The starting design was a 70-residue minibinder that lay with one strand and one helix against its target, the molybdenum cofactor carrier protein from Verrucomicrobiales.

Target sequence: MKRLKVVGVMGCGHQGHEEFSLPLGRMLARLEVHLLTGGGSGVMQSVSEGFHSVAERPGLVLGILPGSHGNGSPVPPEGYPNKYVELVIRTHLPDRGEDGVSILSRNAINITTSDAVIILPGGSGTASEAKLAREFDKPVIGFGGGGSLLNINQAESLAEVEQFLRAAL

Starting binder: MRRVKVTLVAEGKDLERRGLPRSLRLEVEAEIDRNIAPAVAQVLEIILREVFGIEDEEEIRRIVEKILSR

Computed backbone of the complex, before any changes:
Amino acid sequence: MKRLKVVGVMGCGHQGHEEFSLPLGRMLARLEVHLLTGGGSGVMQSVSEGFHSVAERPGLVLGILPGSHGNGSPVPPEGYPNKYVELVIRTHLPDRGEDGVSILSRNAINITTSDAVIILPGGSGTASEAKLAREFDKPVIGFGGGGSLLNINQAESLAEVEQFLRAAL
Amino acid sequence: MRRVKVTLVAEGKDLERRGLPRSLRLEVEAEIDRNIAPAVAQVLEIILREVFGIEDEEEIRRIVEKILSR
């Protein structure tokens, strides 16, 4: 099997933003890519649901999970992984560290593993991930307004997201 | 069809230079058959290269082949 590119999707952990995340997941599933999220709820779950719903897809749903008790505990927090994650990677790391953008975080591993990053609506945690994508020189685009306050280029449609991916991957 | 559970552990000052904790442990779980094994291999290679910083591609390949040949 040929190596597939990895598309990381970041967004709110409490709300799914399904008008954006479900169709995005379905579109990604038709490409030769793996989907990567943090494996939790909200956007992470609904984009994974969209991806998982497509039969005969080339790629898998990947999840890189935080630890629940900081360094030294492999037990993930409640709600991790969501039921659509097919390949689980457990870490012992916090979501984003004490300063919110620590490279000693699960989010940093998610970003470094991604070949391209898509930012959906979210809060400060999602903003931290967008900043990390820039720090690691990853191609990054916002969809549904994600990352707009950080001057990240915005896709106005799924077609524009797909065009971005064709240029970036 | 078999399940793979792999624990990758690295320690030392080299991790600090990469901005990682002095001790990093990752657990990878997947169900392997012929259709999924290449995807599992790819993910292990990415982790070894990008997270653990192994630069020698042949070493990465040997590690992954050993893991998956069991």

The binder's second strand paired with the backbone of target Val88 and Arg90, while its second helix covered target Leu60, Leu62, Leu87 and Ile89 and reached the target's N-terminus. All structures and outcomes here were computed, and none was tested experimentally. Each variant was compared with the reference, the best design up to that point.

The first variant was p.Arg18Ala + p.Leu24Met + p.Arg25Pro + p.Ile47Phe. Binder Leu24 and Ile47 had rested on target Leu93 and Ile89, respectively, while both arginines only grazed the surface. The modelled interaction got weaker, and the binder could not be placed reliably. Proline may have disturbed the strand, but no mutation could be singled out.

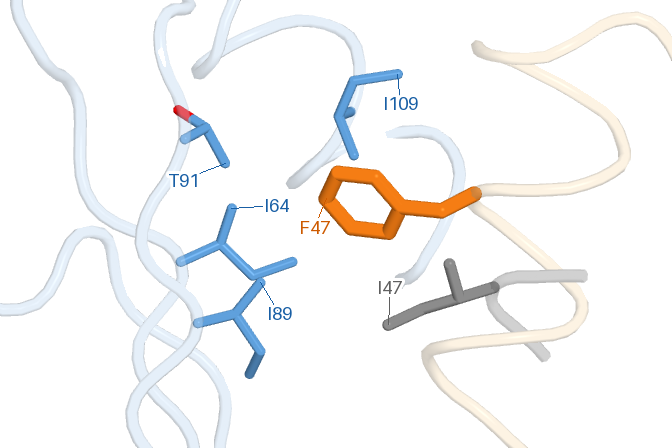
The p.Ile47Phe site near target Ile64, Ile89, Thr91 and Ile109, with the old side chain gray, the new one orange and target residues blue. These views use one predicted model apiece and draw its polar contacts as dashes; the discussion ignores those that don't recur across predictions.

In p.Glu29Ala + p.Pro38Phe, the original glutamate had paired with target Val88 through its backbone and formed a salt bridge to target Arg90; the proline had touched target Met1. The pair was expected to hurt. No dependable pose emerged, so loss of the salt bridge was only a plausible cause.

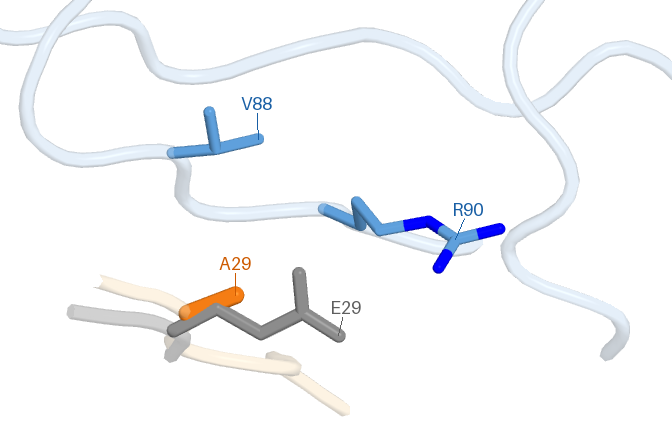
The p.Glu29Ala site with target Val88 and Arg90.

Next came p.Leu26Ile + p.Ile36Phe + p.Gln42Asp + p.Ile46Pro. Binder Leu26 had met target Thr91, and binder Ile36 target Leu60; the other two shared target Arg3, with Gln42 also reaching target Leu4 and Ile46 target Thr113. The modelled interaction was essentially unchanged. Binder Asp42 added hydrogen bonds to target Arg3 and His34, but binder Pro38 left target Met1. Gains may have offset the cost of a proline within a helix.

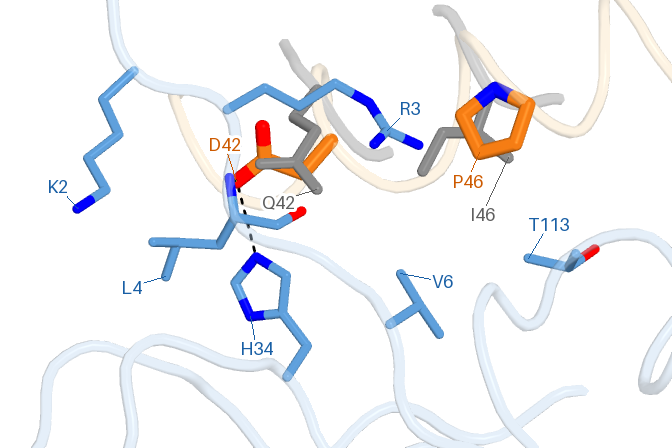
The p.Gln42Asp + p.Ile46Pro sites with target Arg3, Leu4, His34 and Thr113.

Still working from the start, p.Glu27Asp + p.Ile36Gln + p.Gln42Asp + p.Val43Ala changed a backbone partner of target Arg90 and helix residues touching target Leu60, Arg3, Leu4, Leu62 and Leu87. It was computed to be favorable and became the reference. Binder Asp27, Gln36 and Asp42 gained hydrogen bonds to target His92, Glu86 and His34, respectively, and the smaller Ala43 still met target Leu62. Polar contacts and a closer-seated helix may both have contributed.

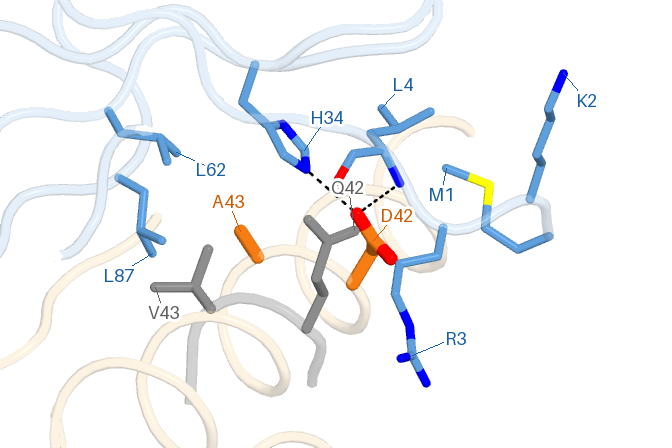
The p.Gln42Asp + p.Val43Ala sites with target Arg3, Leu4, His34, Leu62 and Leu87.

The mutation p.Glu11Gln removed a charge from the binder's first strand, at a position with no lasting target contact. The modelled interaction got much stronger, and this became the reference. Binder Gln11 made no steady contact either, but binder Leu20 now lay on target Ala108 and Thr112, and binder Leu24 on target Ile109. The effect was presumably indirect, perhaps a resettling of the intervening loop.

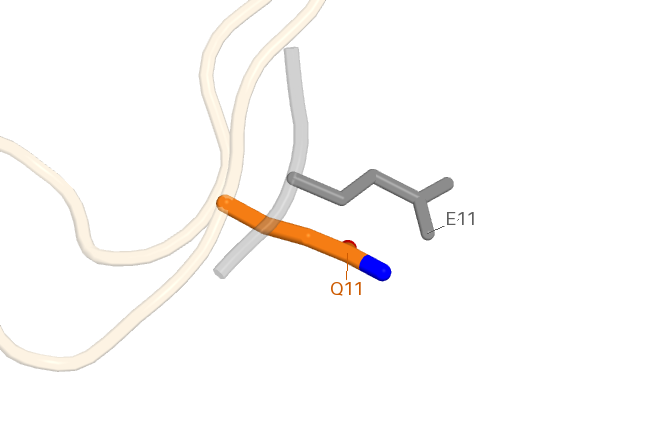
The p.Glu11Gln site, with no target residue near enough to draw.

With p.Arg18Tyr, a ring replaced a first-helix arginine that had brushed target Thr112 and Phe136. This was computed to be unfavorable. The tyrosine settled against target Phe136, but binder Leu20 lost its new contacts and binder Glu57 its salt bridge to target Arg3, apparently a poor exchange.

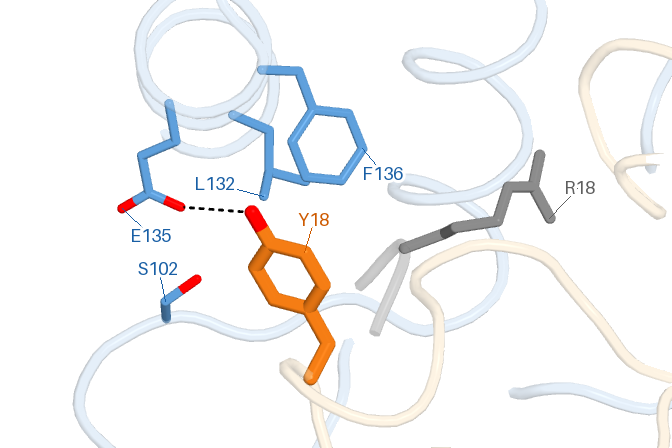
The p.Arg18Tyr site near target Leu132, Glu135 and Phe136, with the old binder overlaid on the new pose.

On the pairing strand, p.Leu26Ser shortened a side chain lying against target Ile89 and Thr91. The modelled interaction got much weaker. Serine hydrogen-bonded to the backbone of target Arg90, which probably could not repay the lost hydrophobic packing.

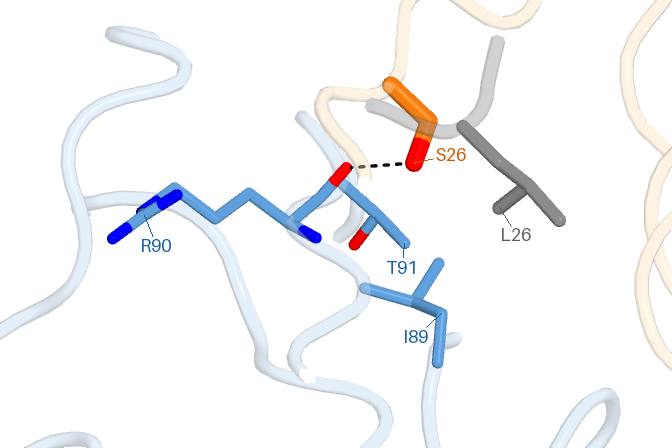
The p.Leu26Ser site with target Ile89, Arg90 and Thr91.

The variant p.Arg18Tyr + p.Asp33Pro altered the arginine skimming target Thr112 and Phe136, along with a loop aspartate that had no steady partner. It was expected to hurt considerably. Tyrosine only grazed target Leu104 and proline found no partner, while binder Leu20 left target Ala108 and Thr112 and binder Asp42 lost its packing against target Leu4. Proline may have added strain.

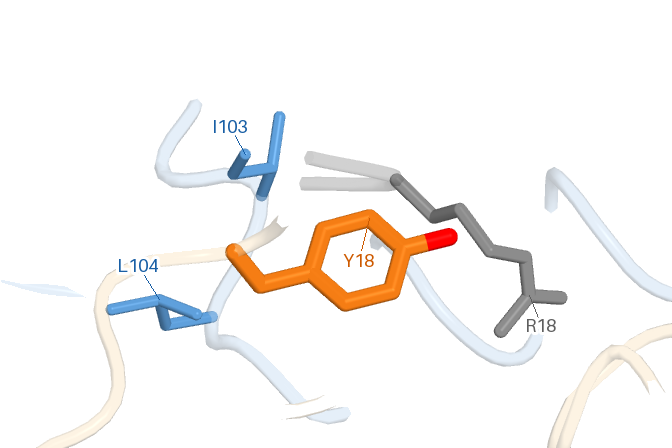
The p.Arg18Tyr site near target Ile103 and Leu104, with the old binder overlaid on the new pose.

In p.Gln36Asn + p.Glu50His, the glutamine had hydrogen-bonded to target Glu86, and the glutamate had scarcely reached target Thr112. The pair was expected to help and was carried forward in the reference. Binder Asn36 merely brushed target Leu60, whereas binder His50 bonded to the backbone of target Thr113. That bond, or removing an acid near target Asp115, could explain the gain, though neither mutation was tried alone.

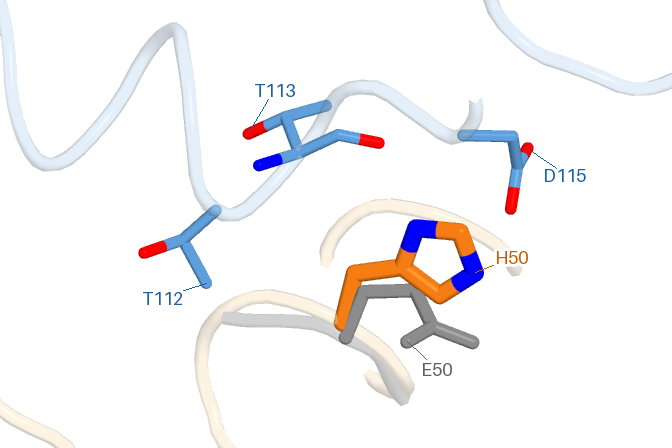
The p.Glu50His site with target Thr112, Thr113 and Asp115.

Along the second helix, p.Ala39Ser + p.Ala43Met + p.Ile46Leu + p.Arg49Trp replaced alanines touching target Leu60, His34 and Leu62, an isoleucine on target Val6 and an arginine beside target Arg3. The set was computed to be strongly unfavorable, despite removing that like-charge pairing. Binder Met43 reached target Leu87 and binder Leu46 shifted to target Arg3, but binder Val40 and Asp42 lost packing against target Leu60 and Leu4. Extra bulk may have displaced the helix.

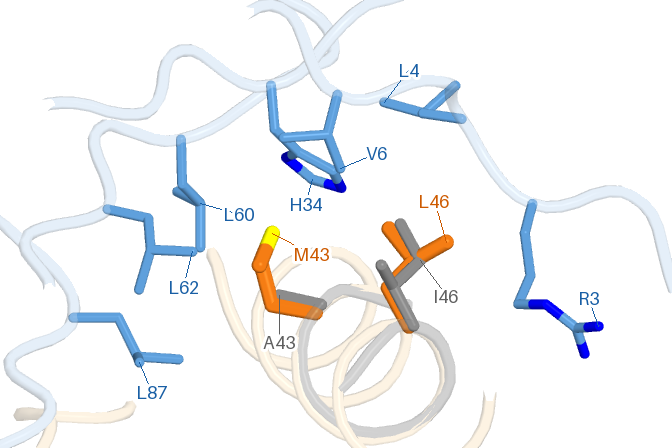
The p.Ala43Met + p.Ile46Leu sites with target Arg3, Val6, His34, Leu62 and Leu87.

The residues changed in p.Asp27His + p.Ala39Leu + p.Arg49Asp + p.Val51Ser had contacted target Arg90, Leu60, Arg3 and Ile109, in that order. Here the modelled interaction got far weaker. Histidine reached target Pro74, leucine spread onto target Met1 and Pro58, and serine made hydrogen bonds around target Thr113. However, binder Val28 and Ala30 came off target Leu87, suggesting that peripheral gains could not replace central packing.

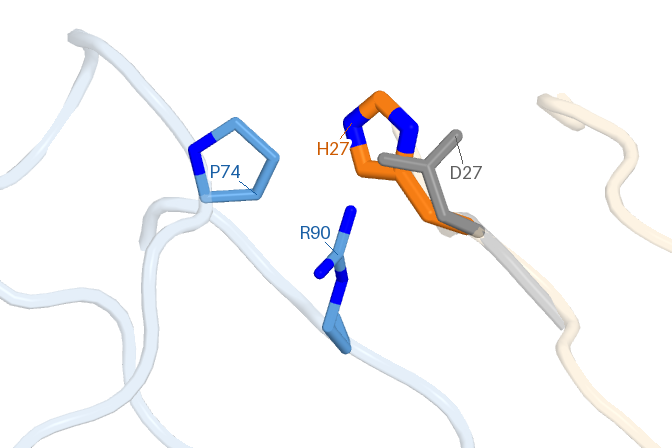
The p.Asp27His site with target Pro74 and Arg90.

Then p.Arg18Tyr was applied alone to the current reference, where the arginine lightly touched target Phe136. It was expected to hurt badly. Tyrosine lay against target Thr112, seemingly at the expense of binder Leu20, which lost that contact; binder Pro21 also left target Leu93.

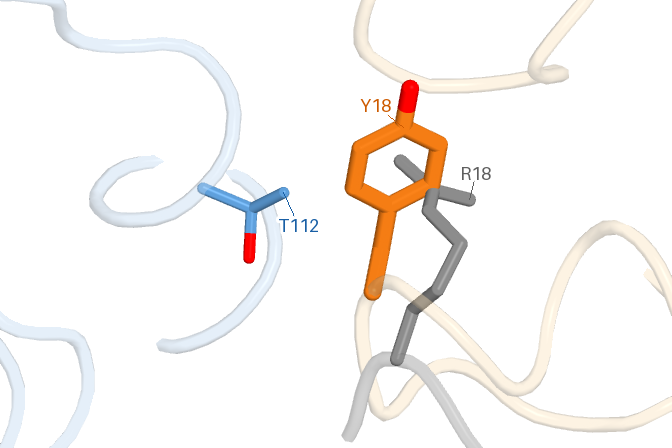
The p.Arg18Tyr site with target Thr112.

The reversion p.Asp27Glu lengthened an acid that leaned on target Arg90 and paired with its backbone. It was computed to be neutral and was not kept. Both contacts persisted, so either acid seemed to suit this basic neighbor.

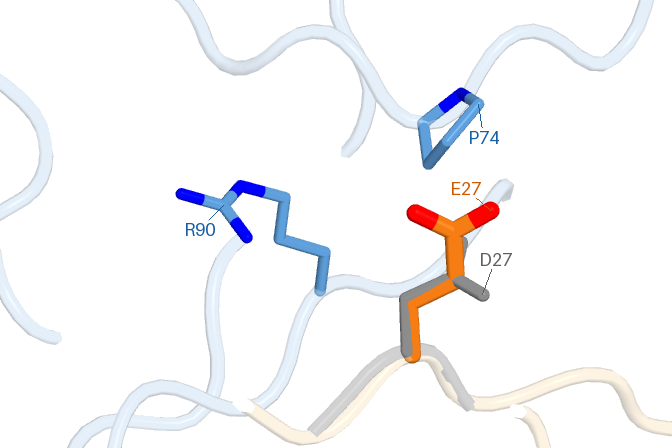
The p.Asp27Glu site with target Pro74 and Arg90.

With p.Ala43His, a ring replaced the methyl group facing target His34 and Leu62. The modelled interaction became much weaker. Histidine touched target Leu62 and Ile89, but binder Ala30 and Val40 lost target Leu87 and Leu60, respectively. As the methionine variant had hinted, space here seemed limited.

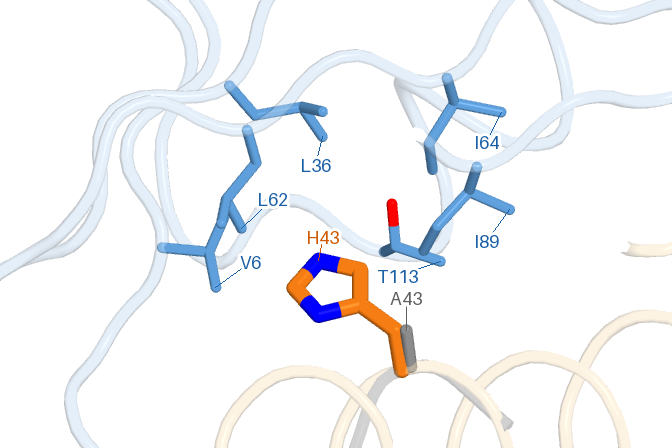
The p.Ala43His site near target Val6, Leu62, Ile64 and Ile89, with the old binder overlaid on the new pose.

The variant p.Arg18Tyr + p.Arg70Asn replaced the arginine grazing target Phe136 and the binder's terminal residue, which had no stable contact. It was computed to be highly unfavorable. Neither new residue engaged the target, binder His50 lost its bond to target Thr113, and binder Leu20 left target Thr112. That Leu20 loss recurred with every tyrosine variant, suggesting a shared cause.

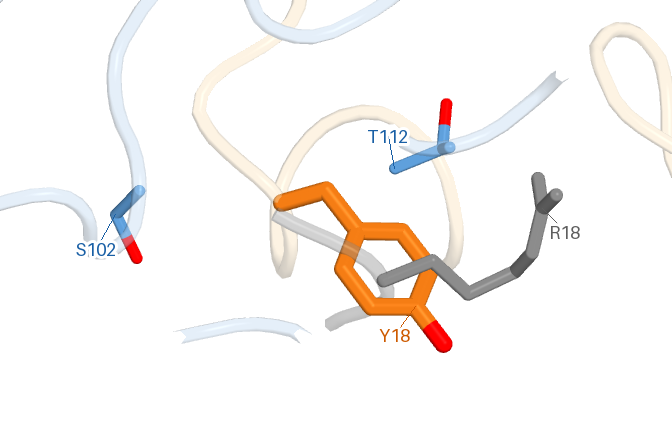
The p.Arg18Tyr site with target Ser102 and Thr112.

Next door, p.Gly19Ile changed a loop glycine that had skimmed target Ile103, Ala108 and Phe136. This was expected to hurt. Isoleucine found no lasting partner, and binder Leu20 again left target Thr112. The loop may have needed a backbone shape that glycine adopts more easily.

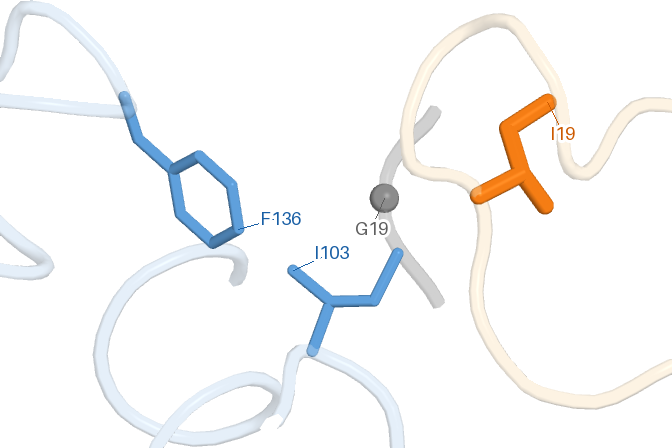
The p.Gly19Ile site with target Ile103 and Phe136.

In p.Leu24His + p.Asp27Phe + p.Glu29Asp + p.Ala39Arg, the leucine had touched target Ile109, the acids target Val88 and Arg90, and the alanine target Leu60. The modelled interaction got far weaker. Binder Phe27 packed broadly and backbone pairing survived, but the shorter Asp29 lost the salt bridge and binder Arg39 approached the like charge of target Arg57. Binder Leu26 and Val28 also lost packing, so several costs probably combined.

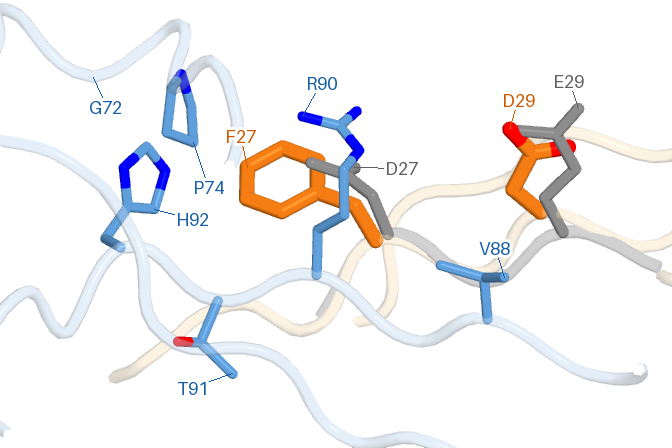
The p.Asp27Phe + p.Glu29Asp sites with target Pro74, Val88, Arg90 and His92.

The conservative pair p.Arg2Lys + p.Asn35Ser involved residues without persistent target contacts. The modelled interaction stayed about level, and the reference stood. Neither replacement engaged the target, which likely explained the indifference.

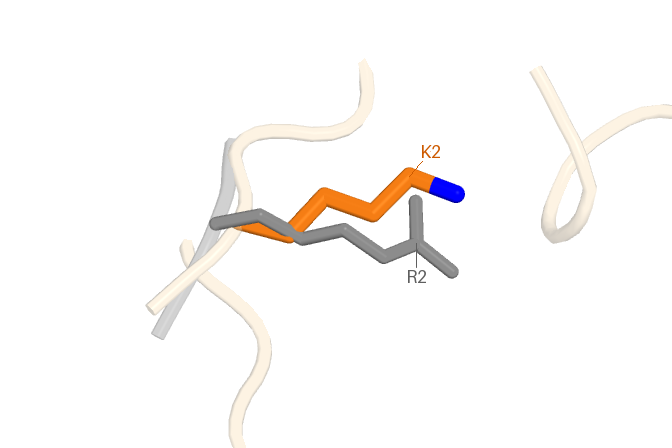
The p.Arg2Lys site, with no target residue near enough to draw.

The mutation p.Glu29Arg reversed the charge of the residue that paired with target Val88 and formed the salt bridge to target Arg90. It was computed to be unfavorable. The backbone bond held and the new arginine lay against target Arg90, but repulsion had presumably replaced attraction.

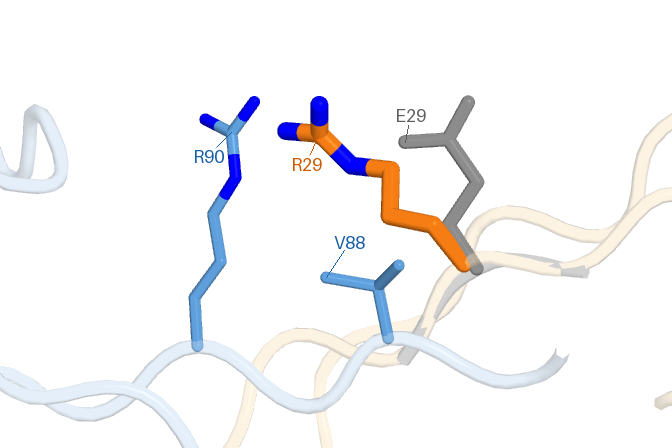
The p.Glu29Arg site with target Val88 and Arg90.

The best design overall therefore carried p.Glu11Gln + p.Glu27Asp + p.Ile36Asn + p.Gln42Asp + p.Val43Ala + p.Glu50His. Its modelled interaction was much stronger than the start's, and its interface was predicted with confidence.

Final binder: MRRVKVTLVAQGKDLERRGLPRSLRLDVEAEIDRNNAPAVADALEIILRHVFGIEDEEEIRRIVEKILSR

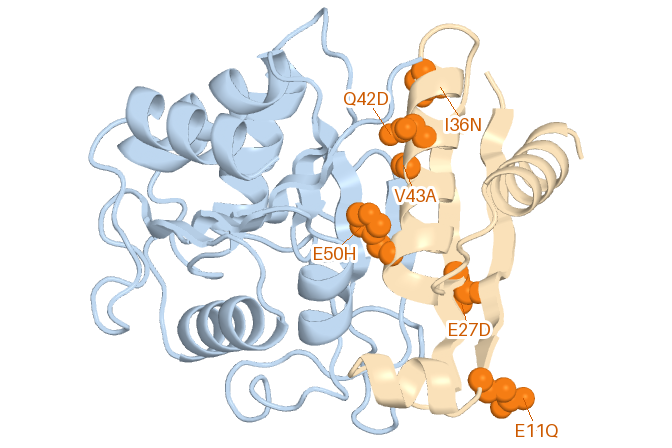
The final complex, with the target pale blue, the binder pale orange and side chains that differ from the start as orange spheres.

The predictions favored a binder strand paired with target Val88 and Arg90, carrying glutamate at position 29 for the salt bridge and either acid at 27. Hydrophobic binder residues at 24, 26, 28, 30, 47 and 51 covered target Leu87, Ile89, Thr91 and Ile109, with the clearest evidence for Leu26. On the binder's helix, they favored small side chains at 39 and 43 and hydrogen bonding from Asp42 and His50, although only position 43 was tested alone. They also favored neutral Gln11 in the binder, with Arg18 and Gly19 retained and Leu20 seated on target Ala108 and Thr112. They argued against tyrosine at binder position 18, a branched residue at 19, a small polar one at 26, positive charge at 29 and bulk at 43, and more generally against new contacts gained at the expense of existing hydrophobic packing.